The target is the Cd2+/Zn2+-exporting ATPase of Peptostreptococcus, possibly just one domain of it.

Target sequence: MEKVEILLGGLNCANCAGKIEEKTQKLEEVSKANLNFINRVLKFEIKDGYNKEDLIKKVIDIIDTTEPGLDIEVLDKKVSANKNYKNDLKSCGCSTGG

Starting minibinder sequence: SDIDIVKAKALELKEAIKKGDEKEIKRIYKEFKVAYRKSIKALKKMPLSPEQRELARLYEGQYQLLPRAKDDPDKLYNKISNVIYVIEQIQ

A model of the two together, with the target as the first chain:
């Protein structure tokens, strides 16, 4: 199962955090979702057979709809060797959980 | 102190979750919420530095997250671990 981590910069509302976690968990594509209100990181796991990029877009929409104005950063744990350096700045980021 | 009681109850609740003891989880959760609410009221009466005010806000925020997690043992375990972490930063 793939895991995704998203930093919700500026997340301040505990009730909003709970809603984001709950709505993310309810997505068909998601097996587990956990939002850490202390470090503002949403972690979720993707069921096999679903497109990761499409799911991330759905989750970002949930975040933006629930608490607009957050600084959303997808944390990509892998910097692939020999990938284009410009794209590393966009896709790098990483599984920096805990 | 009130916060010490909350930490003790949080640790008991984590153990009950590990055992899968649903009766104990429900009992300890109720006691934990009562102690937690009392500790929040006590904390609000204290003169706090700006850093301590932020920790107090996070502490109350964790309390607000518990109802959505109470019926999911894995999620509850994670939320309780966060409560303990915040307590340790306060202490």

Every structure and binding outcome here was computed from a model, and none was measured.

The first round made the changes Asp2Glu/Ala16Lys/Lys18Glu in the binder, and predicted affinity decreased. All three sit in helix 1 and had no steady contact with the target before or after, so the contacts do not explain the loss. The starting design remained the running best.

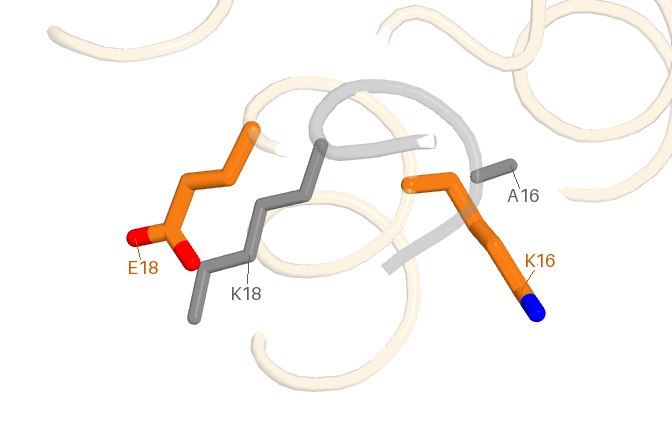
Lys18Glu and Ala16Lys, with old side chains in gray and new ones in orange; target residues, blue in these close-ups, are too distant to appear here. Dashes in these pictures mark polar contacts in a single prediction; the text counts only contacts that most of the models share.

Ile17Leu/Met46Lys/Asn78Asp was expected to help, and it became the running best. Position 17 in helix 1 and position 46 in a loop stayed clear of the target. In helix 4, Asn78 had rested against the target's Asn34, and the new aspartate formed a hydrogen bond with it. A carboxylate is a good acceptor for an asparagine amide, making this the likeliest source of the gain, although it was not tested alone.

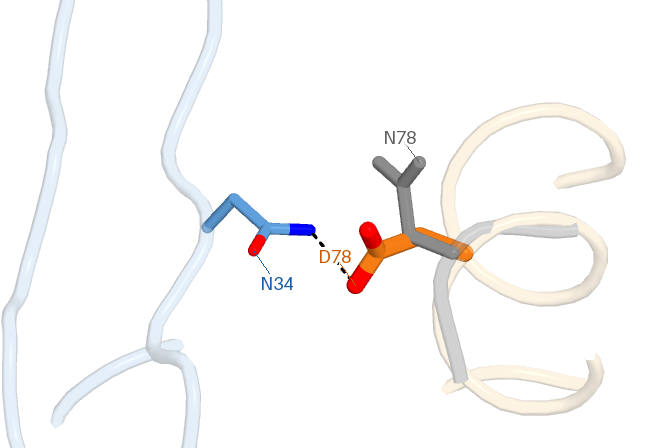
Asn78Asp beside the target's Asn34.

With Gly61Trp/Lys79Trp/Asn82Tyr, the binder was far less likely to bind, by the model, which could no longer place it with confidence. Gly61 in helix 3 had grazed the target's Ala14 and Phe37. In helix 4, Lys79 had made a salt bridge with the target's Glu21 and a hydrogen bond to its Leu35 backbone, while Asn82 lay against its Ile38. Three large aromatic side chains may have crowded the interface, besides removing those polar links. The set was dropped.

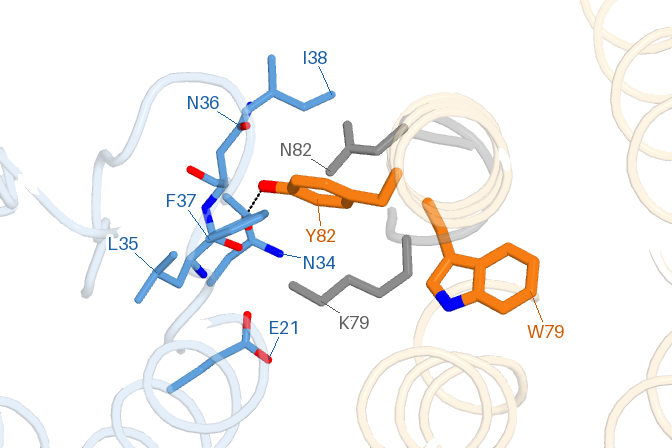
Asn82Tyr and Lys79Trp with the target's Glu21 and its stretch from Asn34 to Ile38.

Leu58Val, on its own, was predicted to be harmful and was not kept. The leucine in helix 3 had touched both Phe37 and Ile38 of the target, but the shorter valine reached only Ile38. A new salt bridge between the binder's Glu54 and the target's Arg40 did not make up the difference. This suggests that position 58 needs enough hydrophobic reach to cover the phenylalanine ring.

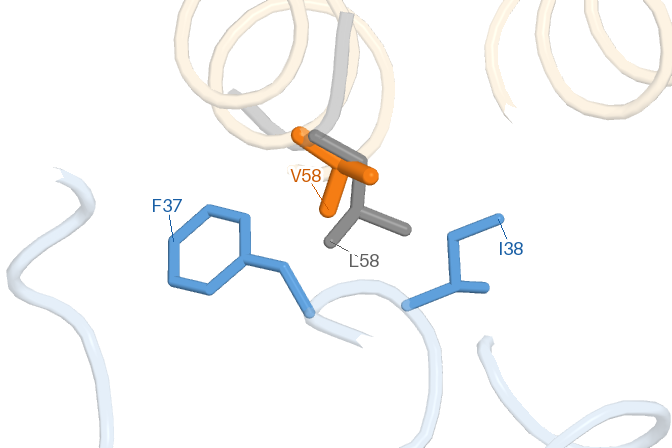
Leu58Val near the target's Phe37 and Ile38, with the old binder laid onto the new pose.

Predicted affinity increased with Gln62Asp, which became the running best. The glutamine in helix 3 had only brushed the target's Phe37 and Ile38, whereas the aspartate settled against both. Aspartate is an unusual partner for hydrophobic residues, so its shorter length may have mattered more than its charge.

The pose also shifted. The binder's Asp74 and Lys75 gained salt bridges with the target's Lys32 and Glu21, respectively, and the binder's Arg68 traded a hydrogen bond to the target's Asn15 for one to its Gly18 backbone. The binder's Leu58 and Leu65 lost contact with the target's Ile38 and Ala17, respectively. The benefit may have come from this wider rearrangement.

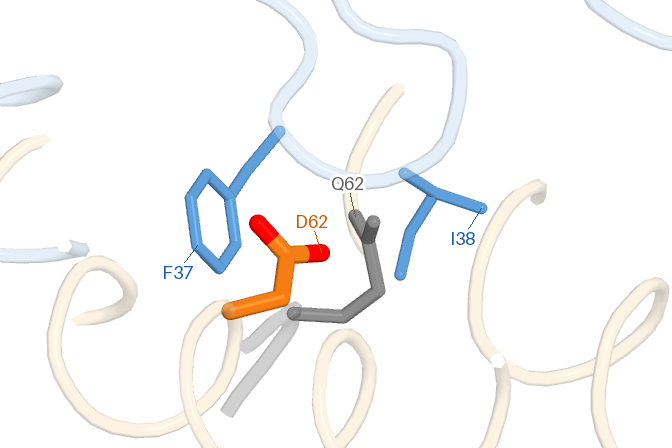
Gln62Asp near the target's Phe37 and Ile38, with the old binder laid onto the new pose.

Glu51Lys/Arg57Gly/Gln89Ala was expected to hurt badly and was discarded. The model found no reliable arrangement for the pair. Of the three binder residues, only Arg57 in helix 3 had held steady contacts, hydrogen bonding to the target's Asn12 and its backbone despite the like charge of the target's Arg40 nearby. Glycine cannot supply those bonds and tends to destabilize helices, though the other two changes may share the blame.

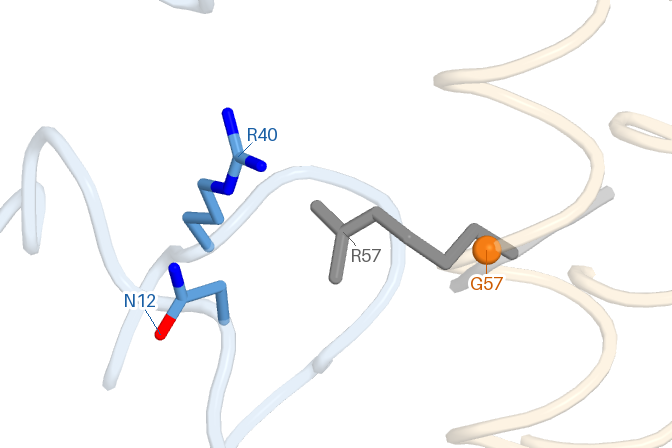
Arg57Gly with the target's Asn12 and Arg40.

Next came Glu51Asp/Lys75Tyr/Asn82His, and predicted affinity fell steeply, leaving the pose uncertain and the running best unchanged. Glu51 had no steady partner, but the two helix 4 residues were well connected. Lys75 had formed a salt bridge with the target's Glu21, hydrogen bonded to its Ala33 backbone and touched its Asn34. Asn82 had hydrogen bonded to the target's Asn36 while resting on its Ile38. Tyrosine lacks the positive charge, and histidine may fit poorly where a small amide sat.

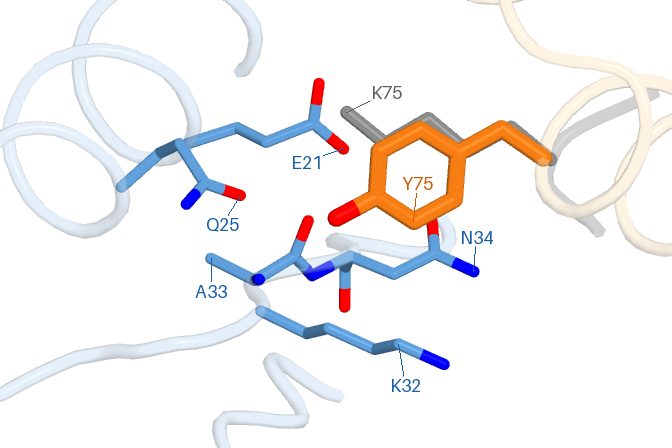
Lys75Tyr among the target's Glu21, Lys32, Ala33 and Asn34, with the variant laid onto the earlier design's pose.

The single change Lys79Phe was predicted to be very harmful and was set aside. By this stage Lys79 in helix 4 had no steady target contact, and the phenylalanine made none either. Elsewhere, the binder's Arg57 lost its bond to the target's Asn12 backbone, and the binder's Lys75 drew away from the target's Asn34. These losses hardly explain so large a drop. Lysine may have offered a looser electrostatic attraction to the target's Glu21, its earlier partner.

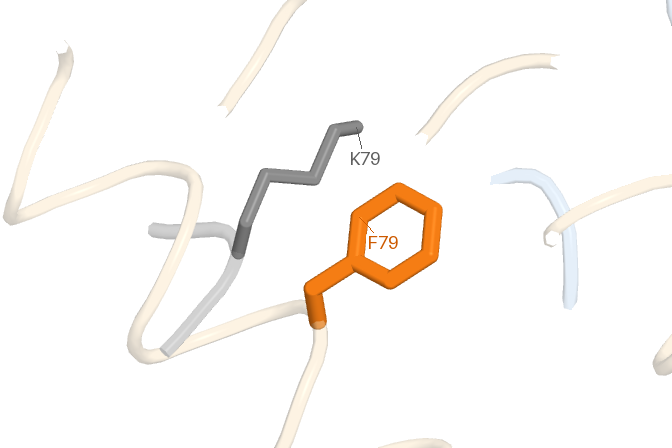
Lys79Phe, with no target residue near enough to be drawn.

Val34Asp was predicted to be harmless but no help, so the running best stayed. This helix 2 position had no steady target contact in either form. The binder's Arg57 lost a hydrogen bond to the target's Asn12, and the binder's Lys75 lost its links to the target's Ala33 backbone and Asn34. That these could go without a clear cost suggests they were not essential.

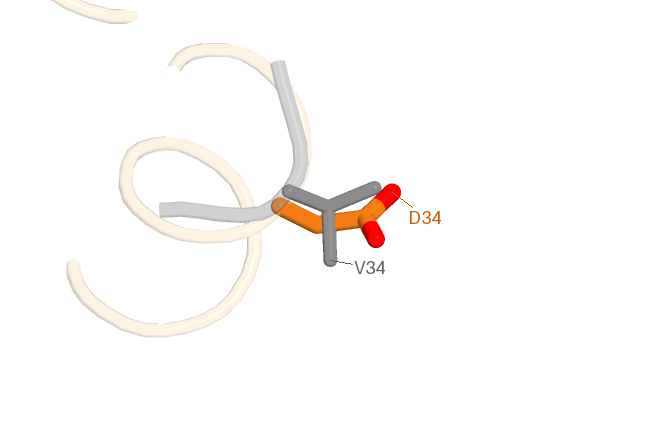
Val34Asp, with no target residue within drawing distance.

The model rated Glu51Leu/Arg68Gln/Asp74Asn much less likely to bind and could not settle on a pose. Glu51 had no steady contact to lose. Arg68 in helix 3, however, had formed a salt bridge with the target's Glu22 and lain against its Gly18, bonding to the backbone there. Asp74 in helix 4 had paired with the target's Lys32. Neutral amides can still hydrogen bond but cannot form salt bridges, so losing two charge pairs at once is a plausible cause. None of these changes was kept.

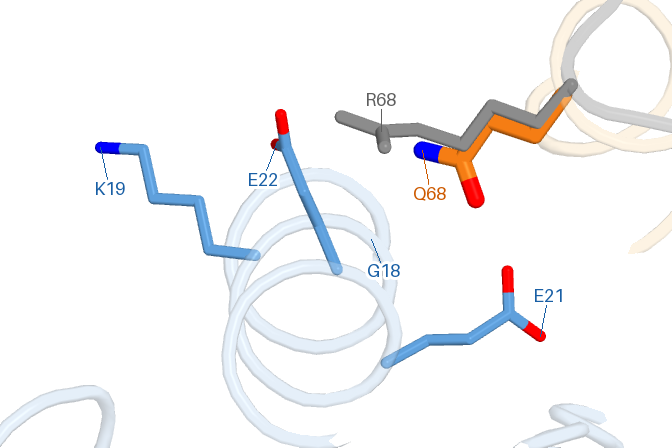
Arg68Gln near the target's Gly18, Lys19, Glu21 and Glu22, with the variant laid onto the earlier design's pose.

Glu51Gln/Glu54Tyr/Val86Met raised predicted affinity and took over as the running best. In helix 3, position 51 still had no steady partner, but Tyr54 hydrogen bonded to the target's Arg40, which the glutamate had only skimmed. In helix 4, the longer methionine lay against the target's Ile38, where valine had scarcely reached. Both side chains plausibly helped by spanning a gap.

The binder's Asp78 also gained contact with the target's Asn36. Meanwhile, the binder's Arg57 lost both bonds to the target's Asn12 and the binder's Lys75 lost its bond to the target's Ala33 backbone, again suggesting that these were dispensable.

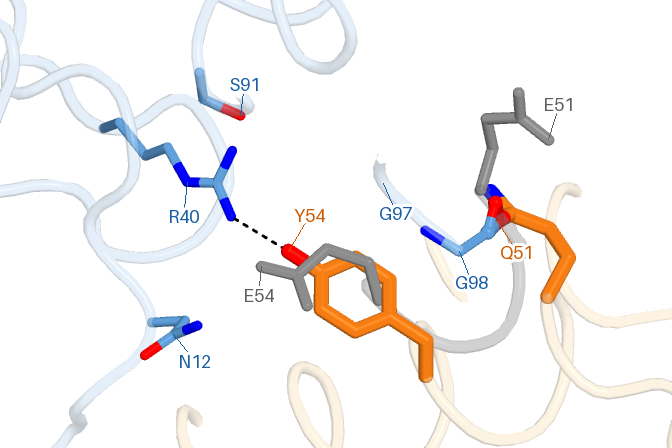
Glu54Tyr and Glu51Gln with the target's Asn12, Arg40, Ser91, Gly97 and Gly98.

Gln51Glu/Tyr59Phe/Ser81Glu was expected to hurt and was not carried forward. Positions 59 in helix 3 and 81 in helix 4 had no steady contacts before or after. The restored Glu51 touched Tyr85 and Leu89 near the target's C-terminus, and the binder's Tyr54 and Leu55 also met that segment. These added contacts do not explain the decline, although placing a carboxylate against largely nonpolar side chains may carry a cost.

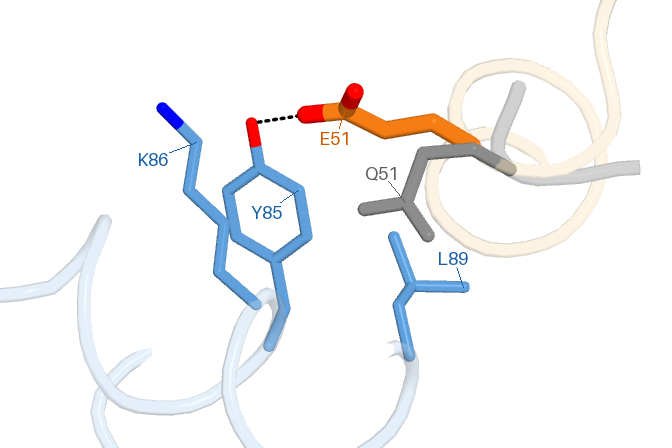
Gln51Glu near the target's Tyr85, Lys86 and Leu89, with the old binder laid onto the new pose.

Predicted affinity dropped sharply with Lys46Met/Asp62Glu/Lys75Leu, and no trustworthy pose emerged. Lys46 in the loop had not been in steady contact. Glutamate at 62 kept the charge but added length where aspartate had fitted against the target's Phe37 and Ile38, and leucine at 75 could not keep the salt bridge with the target's Glu21. Either could account for the loss, and the running best stood.

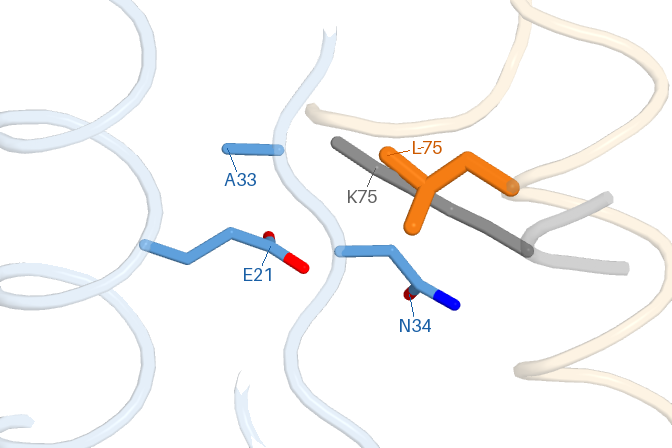
Lys75Leu with the target's Glu21, Ala33 and Asn34.

Leu58Gln/Tyr59Ile/Leu65Ala, all in helix 3, was predicted to be severely harmful and was rejected. The binder's placement became unreliable. Tyr59 had no steady partner, but Leu58 had touched the target's Asn12 and Phe37, and Leu65 its Ala14 and Phe37. Making one leucine polar and cutting the other to a methyl group probably removed much of the hydrophobic cover around that ring.

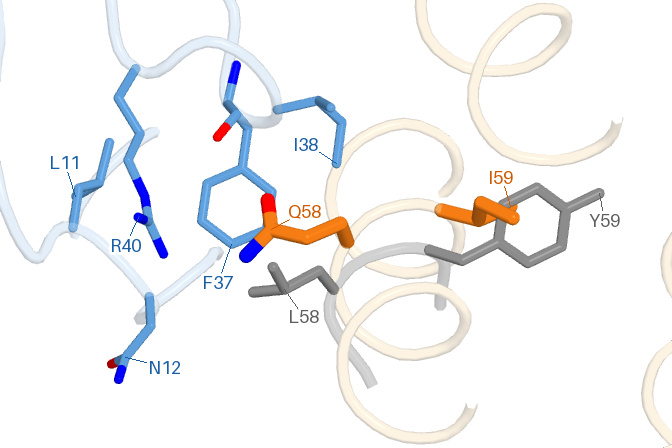
Leu58Gln and Tyr59Ile near the target's Asn12, Phe37, Ile38 and Arg40, with the variant laid onto the earlier design's pose.

Gln51His/Leu65Ile/Asp78Arg left the binder far less likely to bind, by the model, with no dependable pose, and it too was dropped. Gln51 had no steady contact. Isoleucine at 65 stayed hydrophobic, but it branches closer to the backbone and may fit less well against the target's Ala14 and Phe37. Arginine at 78 put a long, positive side chain where a short acceptor had bonded to the target's Asn34 and touched its Asn36. The separate effects could not be distinguished.

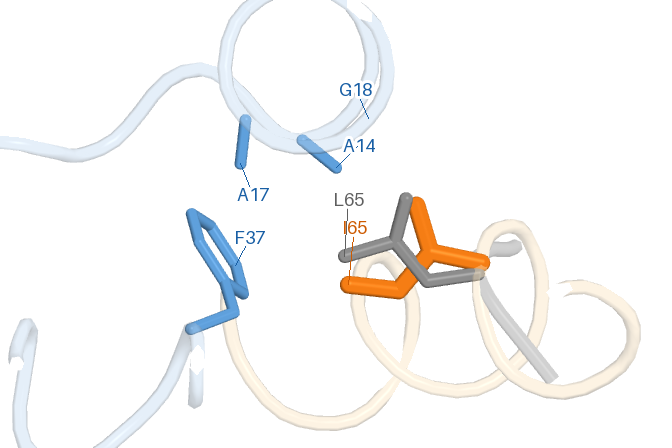
Leu65Ile near the target's Ala14, Ala17, Gly18 and Phe37, with the variant laid onto the earlier design's pose.

With Lys38Glu/Gln51Glu/Tyr54Glu, predicted affinity decreased and the running best held. Positions 38 in helix 2 and 51 in helix 3 had no steady contacts either way. Glutamate at 54 lost the tyrosine's hydrogen bond to the target's Arg40 and only grazed its Asn12, so an opposite charge did not guarantee a salt bridge. The binder's Asp78 and Met86 also lost contact with the target's Asn36 and Ile38, respectively.

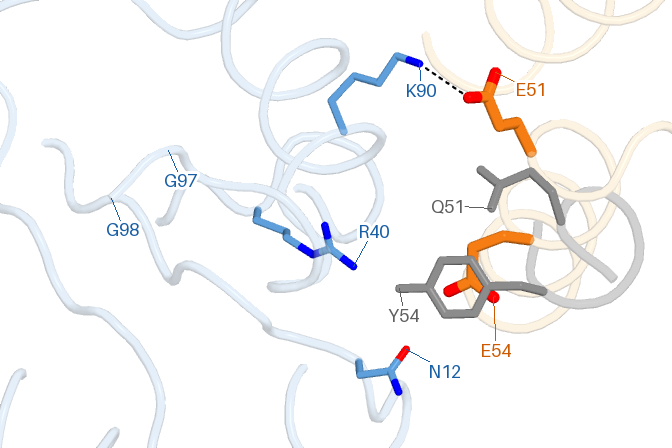
Tyr54Glu and Gln51Glu with the target's Asn12, Arg40, Lys90, Gly97 and Gly98.

Gln51Glu/Tyr54Glu/Ala56Val was expected to hurt a great deal and was not adopted. None of the three new helix 3 residues held a steady contact, so the bond to the target's Arg40 was again missing. The pose shifted: the binder's Gln64, Leu65 and Lys75 gained contacts with the target's Ala14, Ala17 and Ala33 backbone, respectively, while the binder's Asp78 left the target's Asn36. Valine suits helices less well than alanine, which might explain the steeper fall than in the previous round.

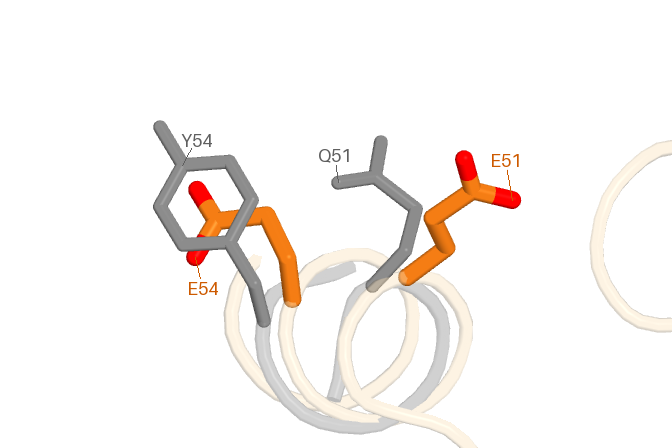
Tyr54Glu and Gln51Glu, with the old binder laid onto the new pose and no target residue close enough to show.

The best design overall came from the eleventh round and carried Ile17Leu/Met46Lys/Glu51Gln/Glu54Tyr/Gln62Asp/Asn78Asp/Val86Met. Its predicted affinity was far higher than that of the start, and its interface was modeled with confidence.

Final sequence: SDIDIVKAKALELKEALKKGDEKEIKRIYKEFKVAYRKSIKALKKKPLSPQQRYLARLYEGDYQLLPRAKDDPDKLYDKISNVIYMIEQIQ

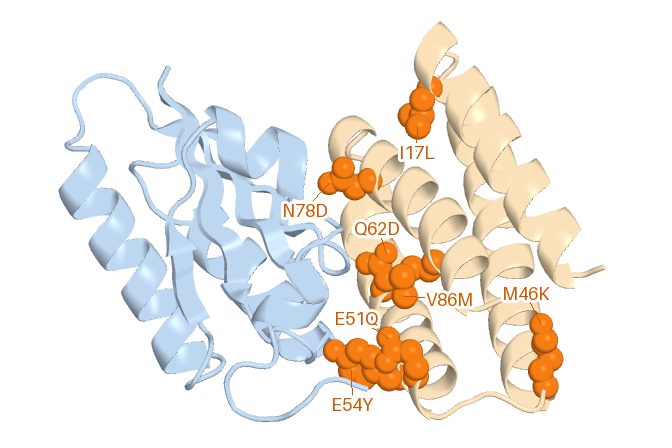
The whole final complex, with the target in pale blue, the binder in pale orange and side chains that differ from the start as orange spheres.

The predictions favored a binder whose helices 3 and 4 closely covered the target's Phe37 and Ile38. On the binder, that meant leucines at 58 and 65 against the target's Phe37, a short aspartate at 62 touching both residues, and Asn82, Tyr85 and Met86 around the target's Ile38.

Around this patch, they favored matched polar partners. The binder's Arg68, Asp74 and Lys75 formed salt bridges with the target's Glu22, Lys32 and Glu21, respectively. Its Tyr54, Asp78 and Asn82 hydrogen bonded to the target's Arg40, Asn34 and Asn36.

The clearest things to avoid, each tested alone, were shortening the binder's Leu58 to valine and replacing its Lys79 with phenylalanine. The predictions also went against sets of changes that neutralized the salt bridges, altered Leu65, returned position 54 to glutamate or put bulkier side chains at 61, 62, 78 or 82, though the share of each position in those losses remained uncertain.